Design review of a minibinder against the DUF1858 domain-containing protein from Actinomycetes

Target sequence: MSADGPPWPPVRGSTTITELIRRHPDGSATRLLSAIGVGCVYCGGAPREPITLAARRHGRDPGAFLRVCQALDDGWPSDELIAAARAKKPKEG

Starting binder sequence: SRLRWIVEFAELTVDAIRDDDDILTEDFLEDLIKFVNAYEALSPRERRLIRLFRRAIRKMEEFLRTKSPEVRREILEIRREIKKLYKEIEADN

Predicted structure:
């Protein structure tokens, strides 16, 4: 990375929910997870699961999860990105 | 299980290849490599499964370079072998 900026590497498919929350100490990651409908992951225990596998477990598009989580670095994601992450992925199974 | 995560990440990578999304493919493939390299296989079947993953990874890298439909077909064949072997491992648990 070119800046003196983030102490964190870029958000990736393997970024865990724990890492995402630590990355955003202002609580915005927790609010985002609630907004995209996966907030209950805390009820099941420690969130060491990668964000893209969490998406798959909840029947969501892993790419949409990745994009909305990446966008959080730049501020609250657009409603369009949040909606894409909430939408059930049509999957041929 | 960490093995389940590796299998699921391989599926994500195949889906990205099918969608012709090189950026997402590279992201998922990099993570798949890390997961495979970190996995400590404990049984002959797990060691064989890890070898299949490594073969798949080499073909996915080749696909990114060449975009060959033949290489894509090879990846899908390895994916079938991976799923078959993983189901056998699951059945023994």

Nothing here has been measured: every structure and every effect on binding is a computed prediction.

Design 1. D31S replaces Asp31, in the binder's second helix, with a small neutral serine. The starting binder, which is the first baseline, has no reliable placement on the target, so Asp31 has no assignable partner. In silico, the variant's affinity declines relative to the baseline. Its placement is also uncertain, and Asp31 stays.

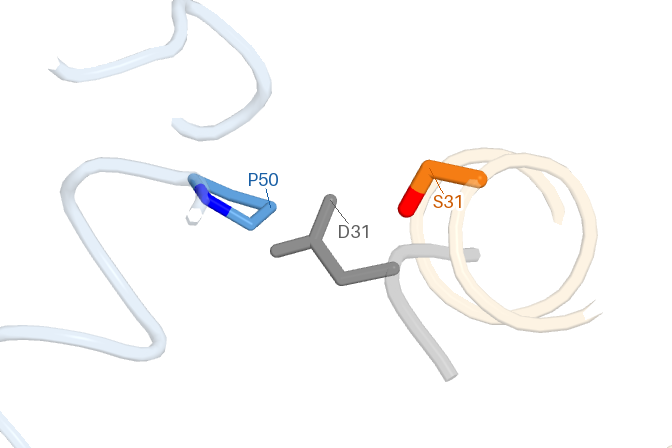
D31S near target Pro50, with the old binder overlaid on the new pose, the old side chain gray, the new one orange and the target blue. Dashes in these pictures mark polar contacts in a single prediction; the text counts only contacts that most of the models share.

Design 2. F9R puts a charged arginine in the binder's first helix in place of Phe9, whose contacts are unresolved. After this substitution, the binder is predicted to bind more loosely. No clear pose emerges, so the loss of a hydrophobic ring is only a possible cause.

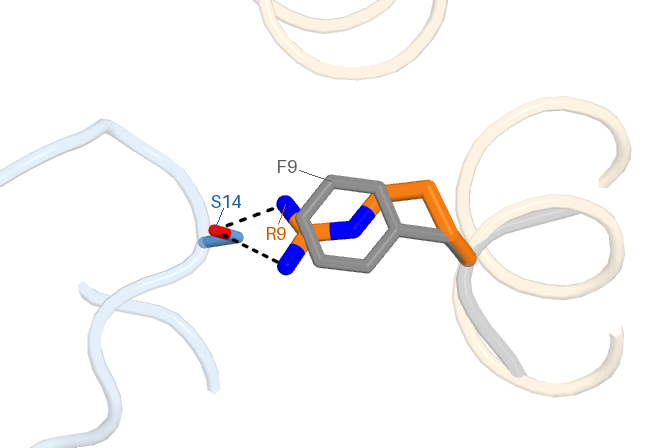
F9R near target Ser14, with the old binder overlaid on the new pose.

Design 3. D31L swaps the binder's Asp31, still without known partners, for a nonpolar side chain of similar shape. Computed binding comes out weaker than for the baseline. The complex remains too uncertain to show why.

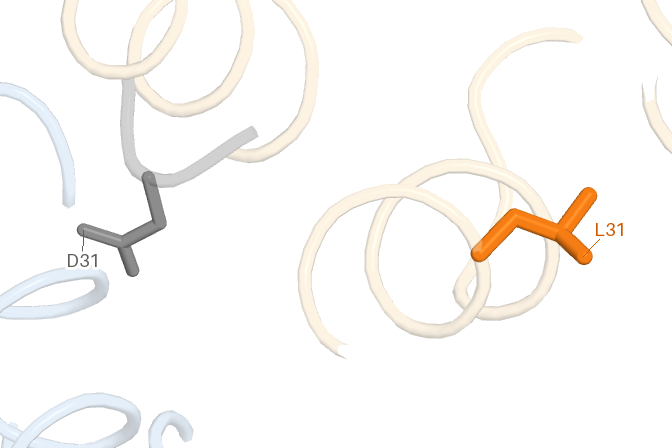
D31L, with the old binder overlaid on the new pose and no target residue close enough to draw.

Design 4. E8S shortens and neutralizes Glu8, a residue of the binder's first helix with no established contacts. The substitution has essentially no effect on predicted binding. The binder still lacks a dependable pose, and the serine is not carried forward.

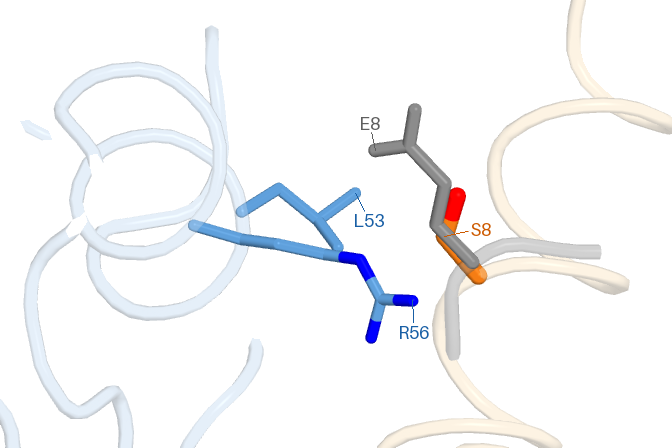
E8S with target Leu53 and Arg56.

Design 5. D31Y gives the unplaced binder a large aromatic ring instead of Asp31. In silico, affinity falls below the baseline's, again without a trustworthy pose. Small, aliphatic and aromatic replacements all lose ground, which suggests that the carboxylate itself is useful.

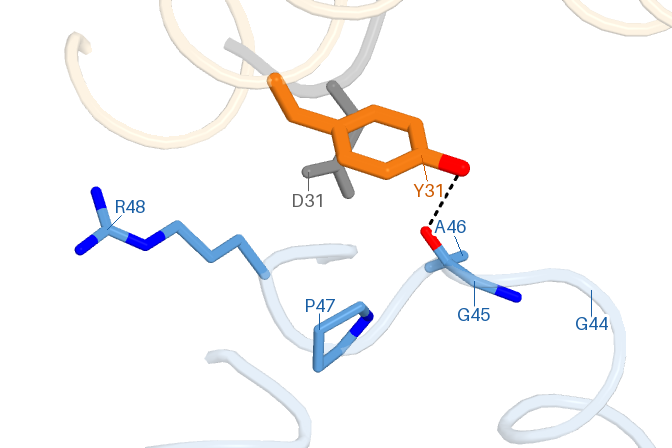
D31Y beside target Gly44 through Arg48, with the old binder overlaid on the new pose.

Design 6. M60F exchanges the flexible Met60 in the binder's third helix, with no known target partner, for a rigid ring. The resulting binder is expected to bind more loosely. With its position on the target undetermined, no contact explains the loss.

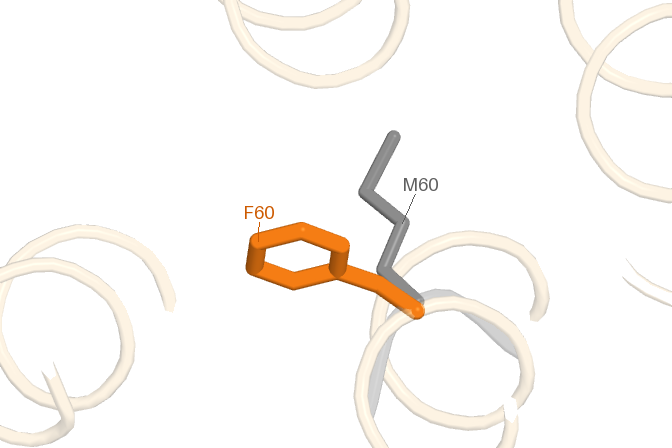
M60F, with the old binder overlaid on the new pose and no target residue within drawing range.

Design 7. E11D shortens Glu11 in the binder's first helix by one methylene while keeping its charge; the glutamate's contacts are unresolved. Modelled binding comes out stronger than for the baseline. The binder now takes a well-defined pose, with Asp11 resting against target Arg56 in a salt bridge. The shorter side chain may hold its charge more steadily beside the arginine. E11D enters the baseline.

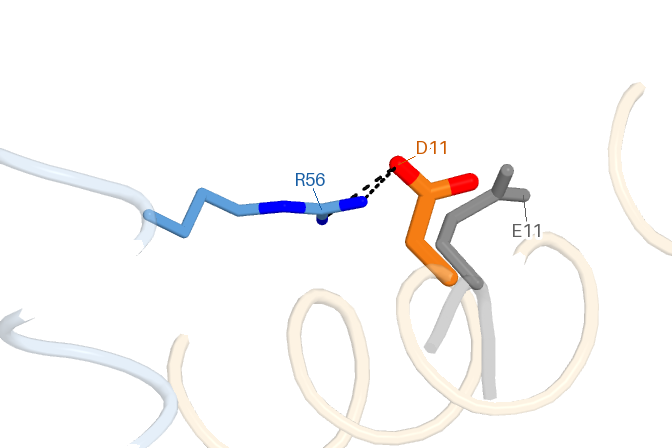
E11D with target Arg56.

Design 8. K34M removes the charge of Lys34, which sits in the binder's second helix without a lasting target contact. The substitution leaves predicted binding about unchanged. Met34 only grazes target Ser14, probably burying too little surface to matter, and Lys34 is retained.

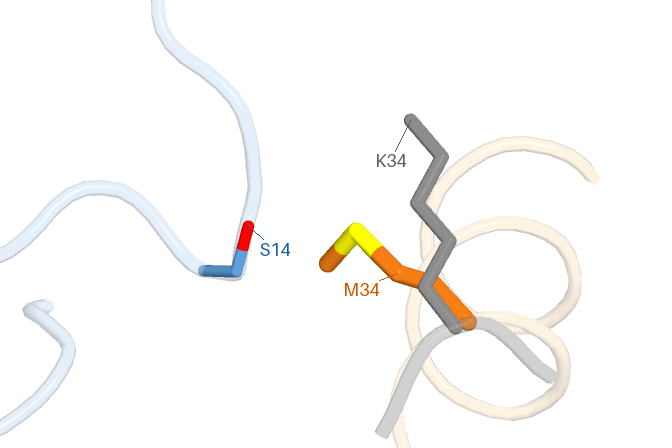
K34M with target Ser14.

Design 9. L12V alters Leu12 of the binder's first helix, which nestles among target Thr52, Leu53, Arg56 and Pro62. In silico, the variant's affinity declines relative to the baseline, and the pose becomes uncertain. Valine is shorter and less suited to helices, so it plausibly cannot fill the space as leucine does.

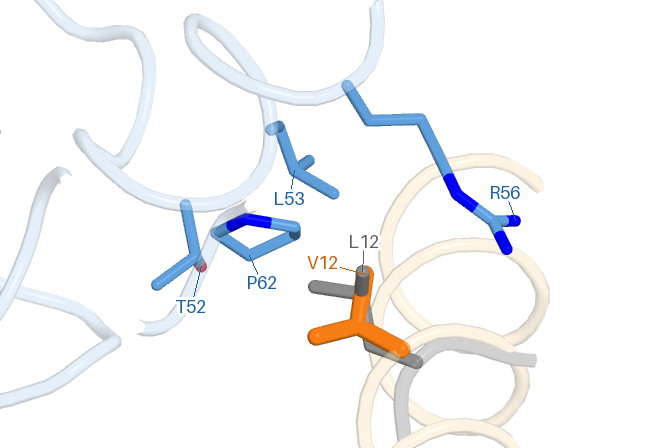
L12V with target Thr52, Leu53, Arg56 and Pro62.

Design 10. R45K trades one positive residue for another in the binder's third helix, where Arg45 has no consistent target partner. Afterward, the binder is predicted to bind much as before. Lys45 finds no partner either, as fits a conservative change outside the interface, and it is not adopted.

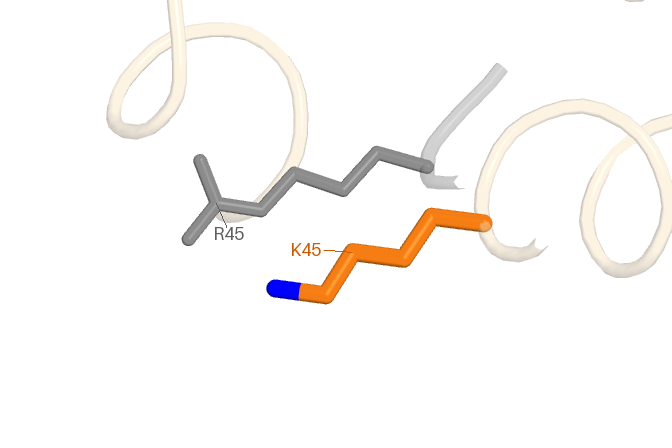
R45K, with no target residue close enough to draw.

Design 11. I23Q puts a polar amide in the binder's second helix in place of Ile23, which makes no sustained target contact. Computed binding comes out stronger than for the baseline. Gln23 merely brushes target Arg67, but other contacts shift. Binder Glu8 gains a salt bridge to target Arg56 as binder Asp15 loses one, and binder Asp27 loses its hydrogen bond to the backbone of target Gly13. The benefit may therefore be indirect. I23Q joins E11D in the baseline.

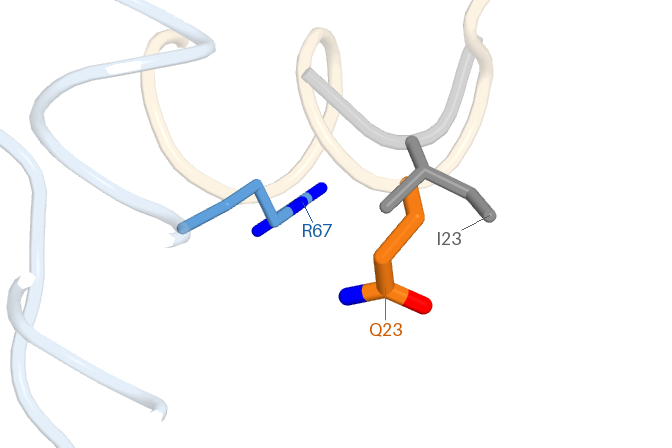
I23Q with target Arg67.

Design 12. W5N replaces Trp5 in the binder's first helix, which lies against target Arg48, Glu49, Pro50 and Leu53. The substitution weakens predicted binding. Asn5 keeps only a glancing contact with target Leu53, and a small polar amide presumably cannot cover the surface that the broad indole does.

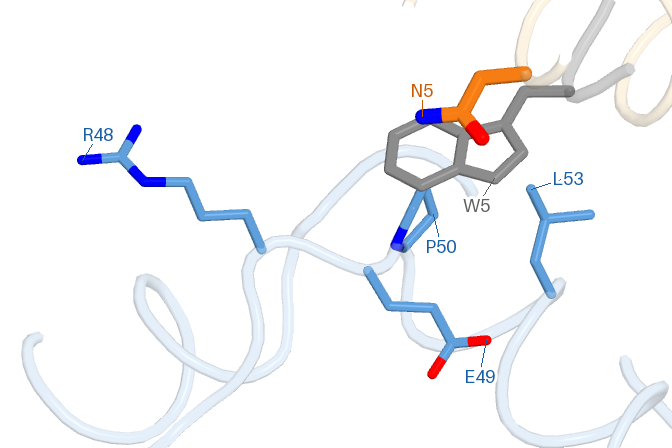
W5N with target Arg48, Glu49, Pro50 and Leu53.

Design 13. F9V shrinks the binder's Phe9, which in the baseline covers target Gly13, Ser14, Pro50 and Leu53. In silico, affinity drops below the baseline's. Val9 reaches only Leu53, and binder Glu8 loses its salt bridge to target Arg56. Binder Asp27, Asp31 and Phe35 gain contacts with target Leu66, Gly13 and Pro50, respectively, but these apparently cannot replace a ring that spans the target's loops and helix.

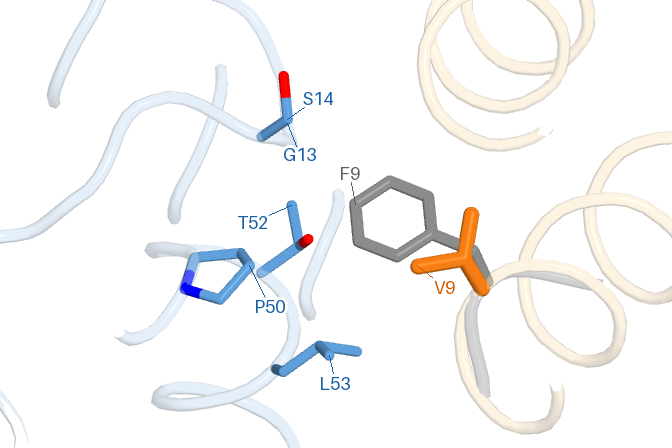
F9V with target Gly13, Ser14, Pro50, Thr52 and Leu53.

Design 14. R72F places an aromatic ring in the binder's fourth helix, where Arg72 has no stable contact with the target. After this substitution, the binder is predicted to bind more tightly. Phe72 has no stable target contact either, so the interface does not explain the gain; an effect on the binder's own fold or charge is conceivable. R72F is carried forward.

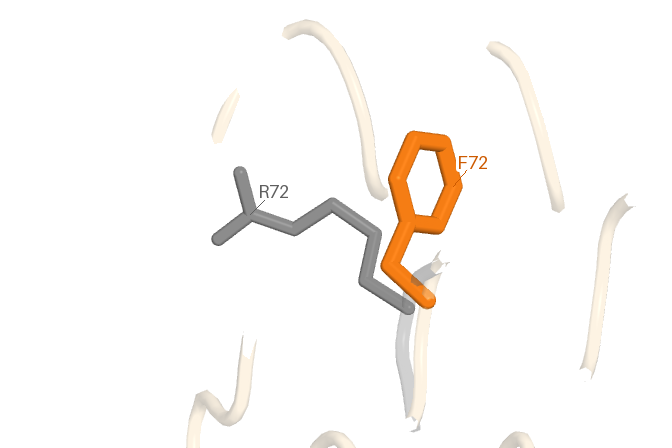
R72F, with no target residue within drawing range.

Design 15. L12W enlarges the binder's Leu12, currently in contact with target Leu53, Arg56 and Pro62. Modelled binding comes out far weaker than for the baseline, and the binder loses its defined placement. Together with the valine result, this suggests a site fitted to leucine, with too little room for an indole.

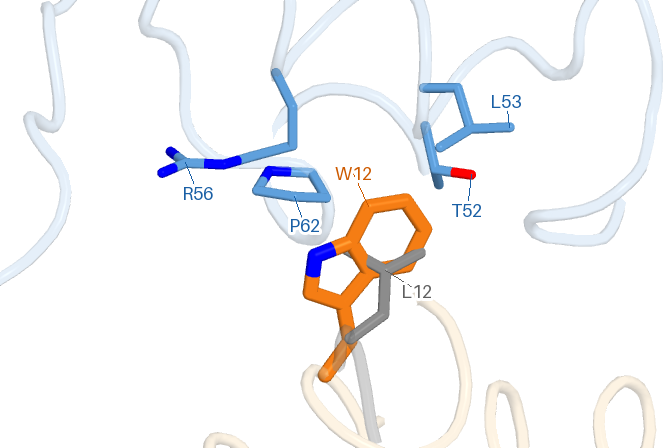
L12W with target Thr52, Leu53, Arg56 and Pro62.

Design 16. E8M puts a long, uncharged side chain in place of binder Glu8, which leans on target Leu53 and forms a salt bridge with target Arg56. The substitution greatly weakens predicted binding. Met8 still meets Leu53 but cannot form the bridge. Binder Asp11 gains packing against Arg56, while binder Asp31 loses its packing with target Arg12 and its hydrogen bond to the backbone of target Gly13. The cost may come from disturbing both polar regions at once.

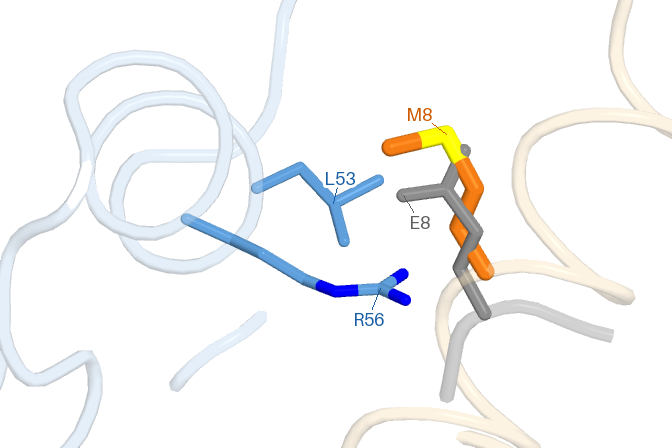
E8M with target Leu53 and Arg56.

Design 17. E8G removes the side chain of binder Glu8, the partner of target Leu53 and Arg56, altogether. In silico, the variant's affinity improves over the baseline. Gly8 hardly reaches Leu53, but binder Asp15 regains its salt bridge to Arg56, and binder Leu12 and Arg18 pick up target Thr52 and Glu92, respectively. Binder Trp5 lets go of target Glu49, and binder Phe28 of target Gly13. Since serine was tolerated earlier, albeit without a clear pose, the charge at position 8 seems dispensable. Glycine may let the helix resettle, whereas methionine keeps the bulk without the salt bridge. E8G is kept.

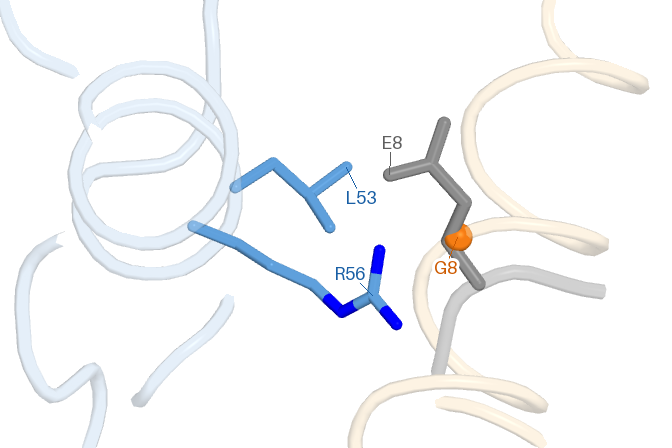
E8G with target Leu53 and Arg56.

Design 17 is the best overall, combining E8G, E11D, I23Q and R72F. It has a confidently modelled interface and is predicted to bind far better than the starting binder.

Final binder sequence: SRLRWIVGFADLTVDAIRDDDDQLTEDFLEDLIKFVNAYEALSPRERRLIRLFRRAIRKMEEFLRTKSPEVFREILEIRREIKKLYKEIEADN

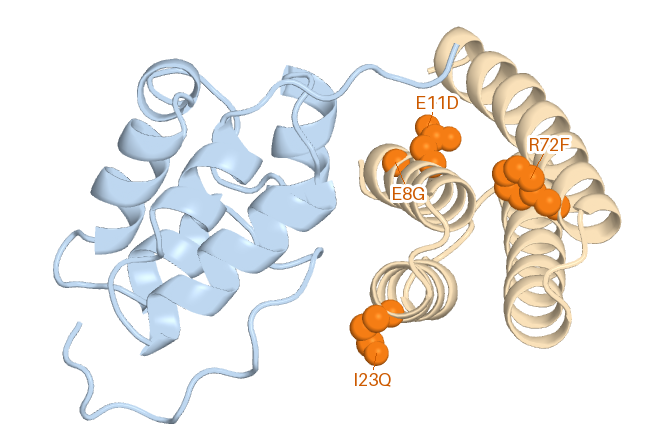
The final complex, with the target pale blue, the binder pale orange and the side chains that differ from the start as orange spheres.

The predictions favor an interface carried by the binder's first two helices, with a hydrophobic center over target Pro50, Thr52 and Leu53. Large aromatic side chains suit binder positions 5 and 9, and leucine suits position 12. From the second helix, binder Leu24, Phe28 and Phe35 extend this packing to target Gly63, Thr52 and Ser14, although no substitution tests them.

Around that center, the models favor acidic side chains facing the target's basic ones. Binder Asp11 lies against target Arg56, with which binder Asp15 forms a salt bridge, and binder Asp19 pairs with target Lys89. Binder Glu30 and Asp31 pair with target Arg12, and Asp31 also hydrogen-bonds to target Ser14. Glycine is the best residue tried at binder position 8, while binder Gln23 and Phe72 are favored for less clear reasons.

The predictions argue against shrinking the binder's Trp5 or Phe9, putting arginine at position 9, or making Leu12 smaller or bulkier. They also disfavor methionine at position 8 and, on evidence from the starting binder alone, phenylalanine at position 60 or a neutral replacement for Asp31.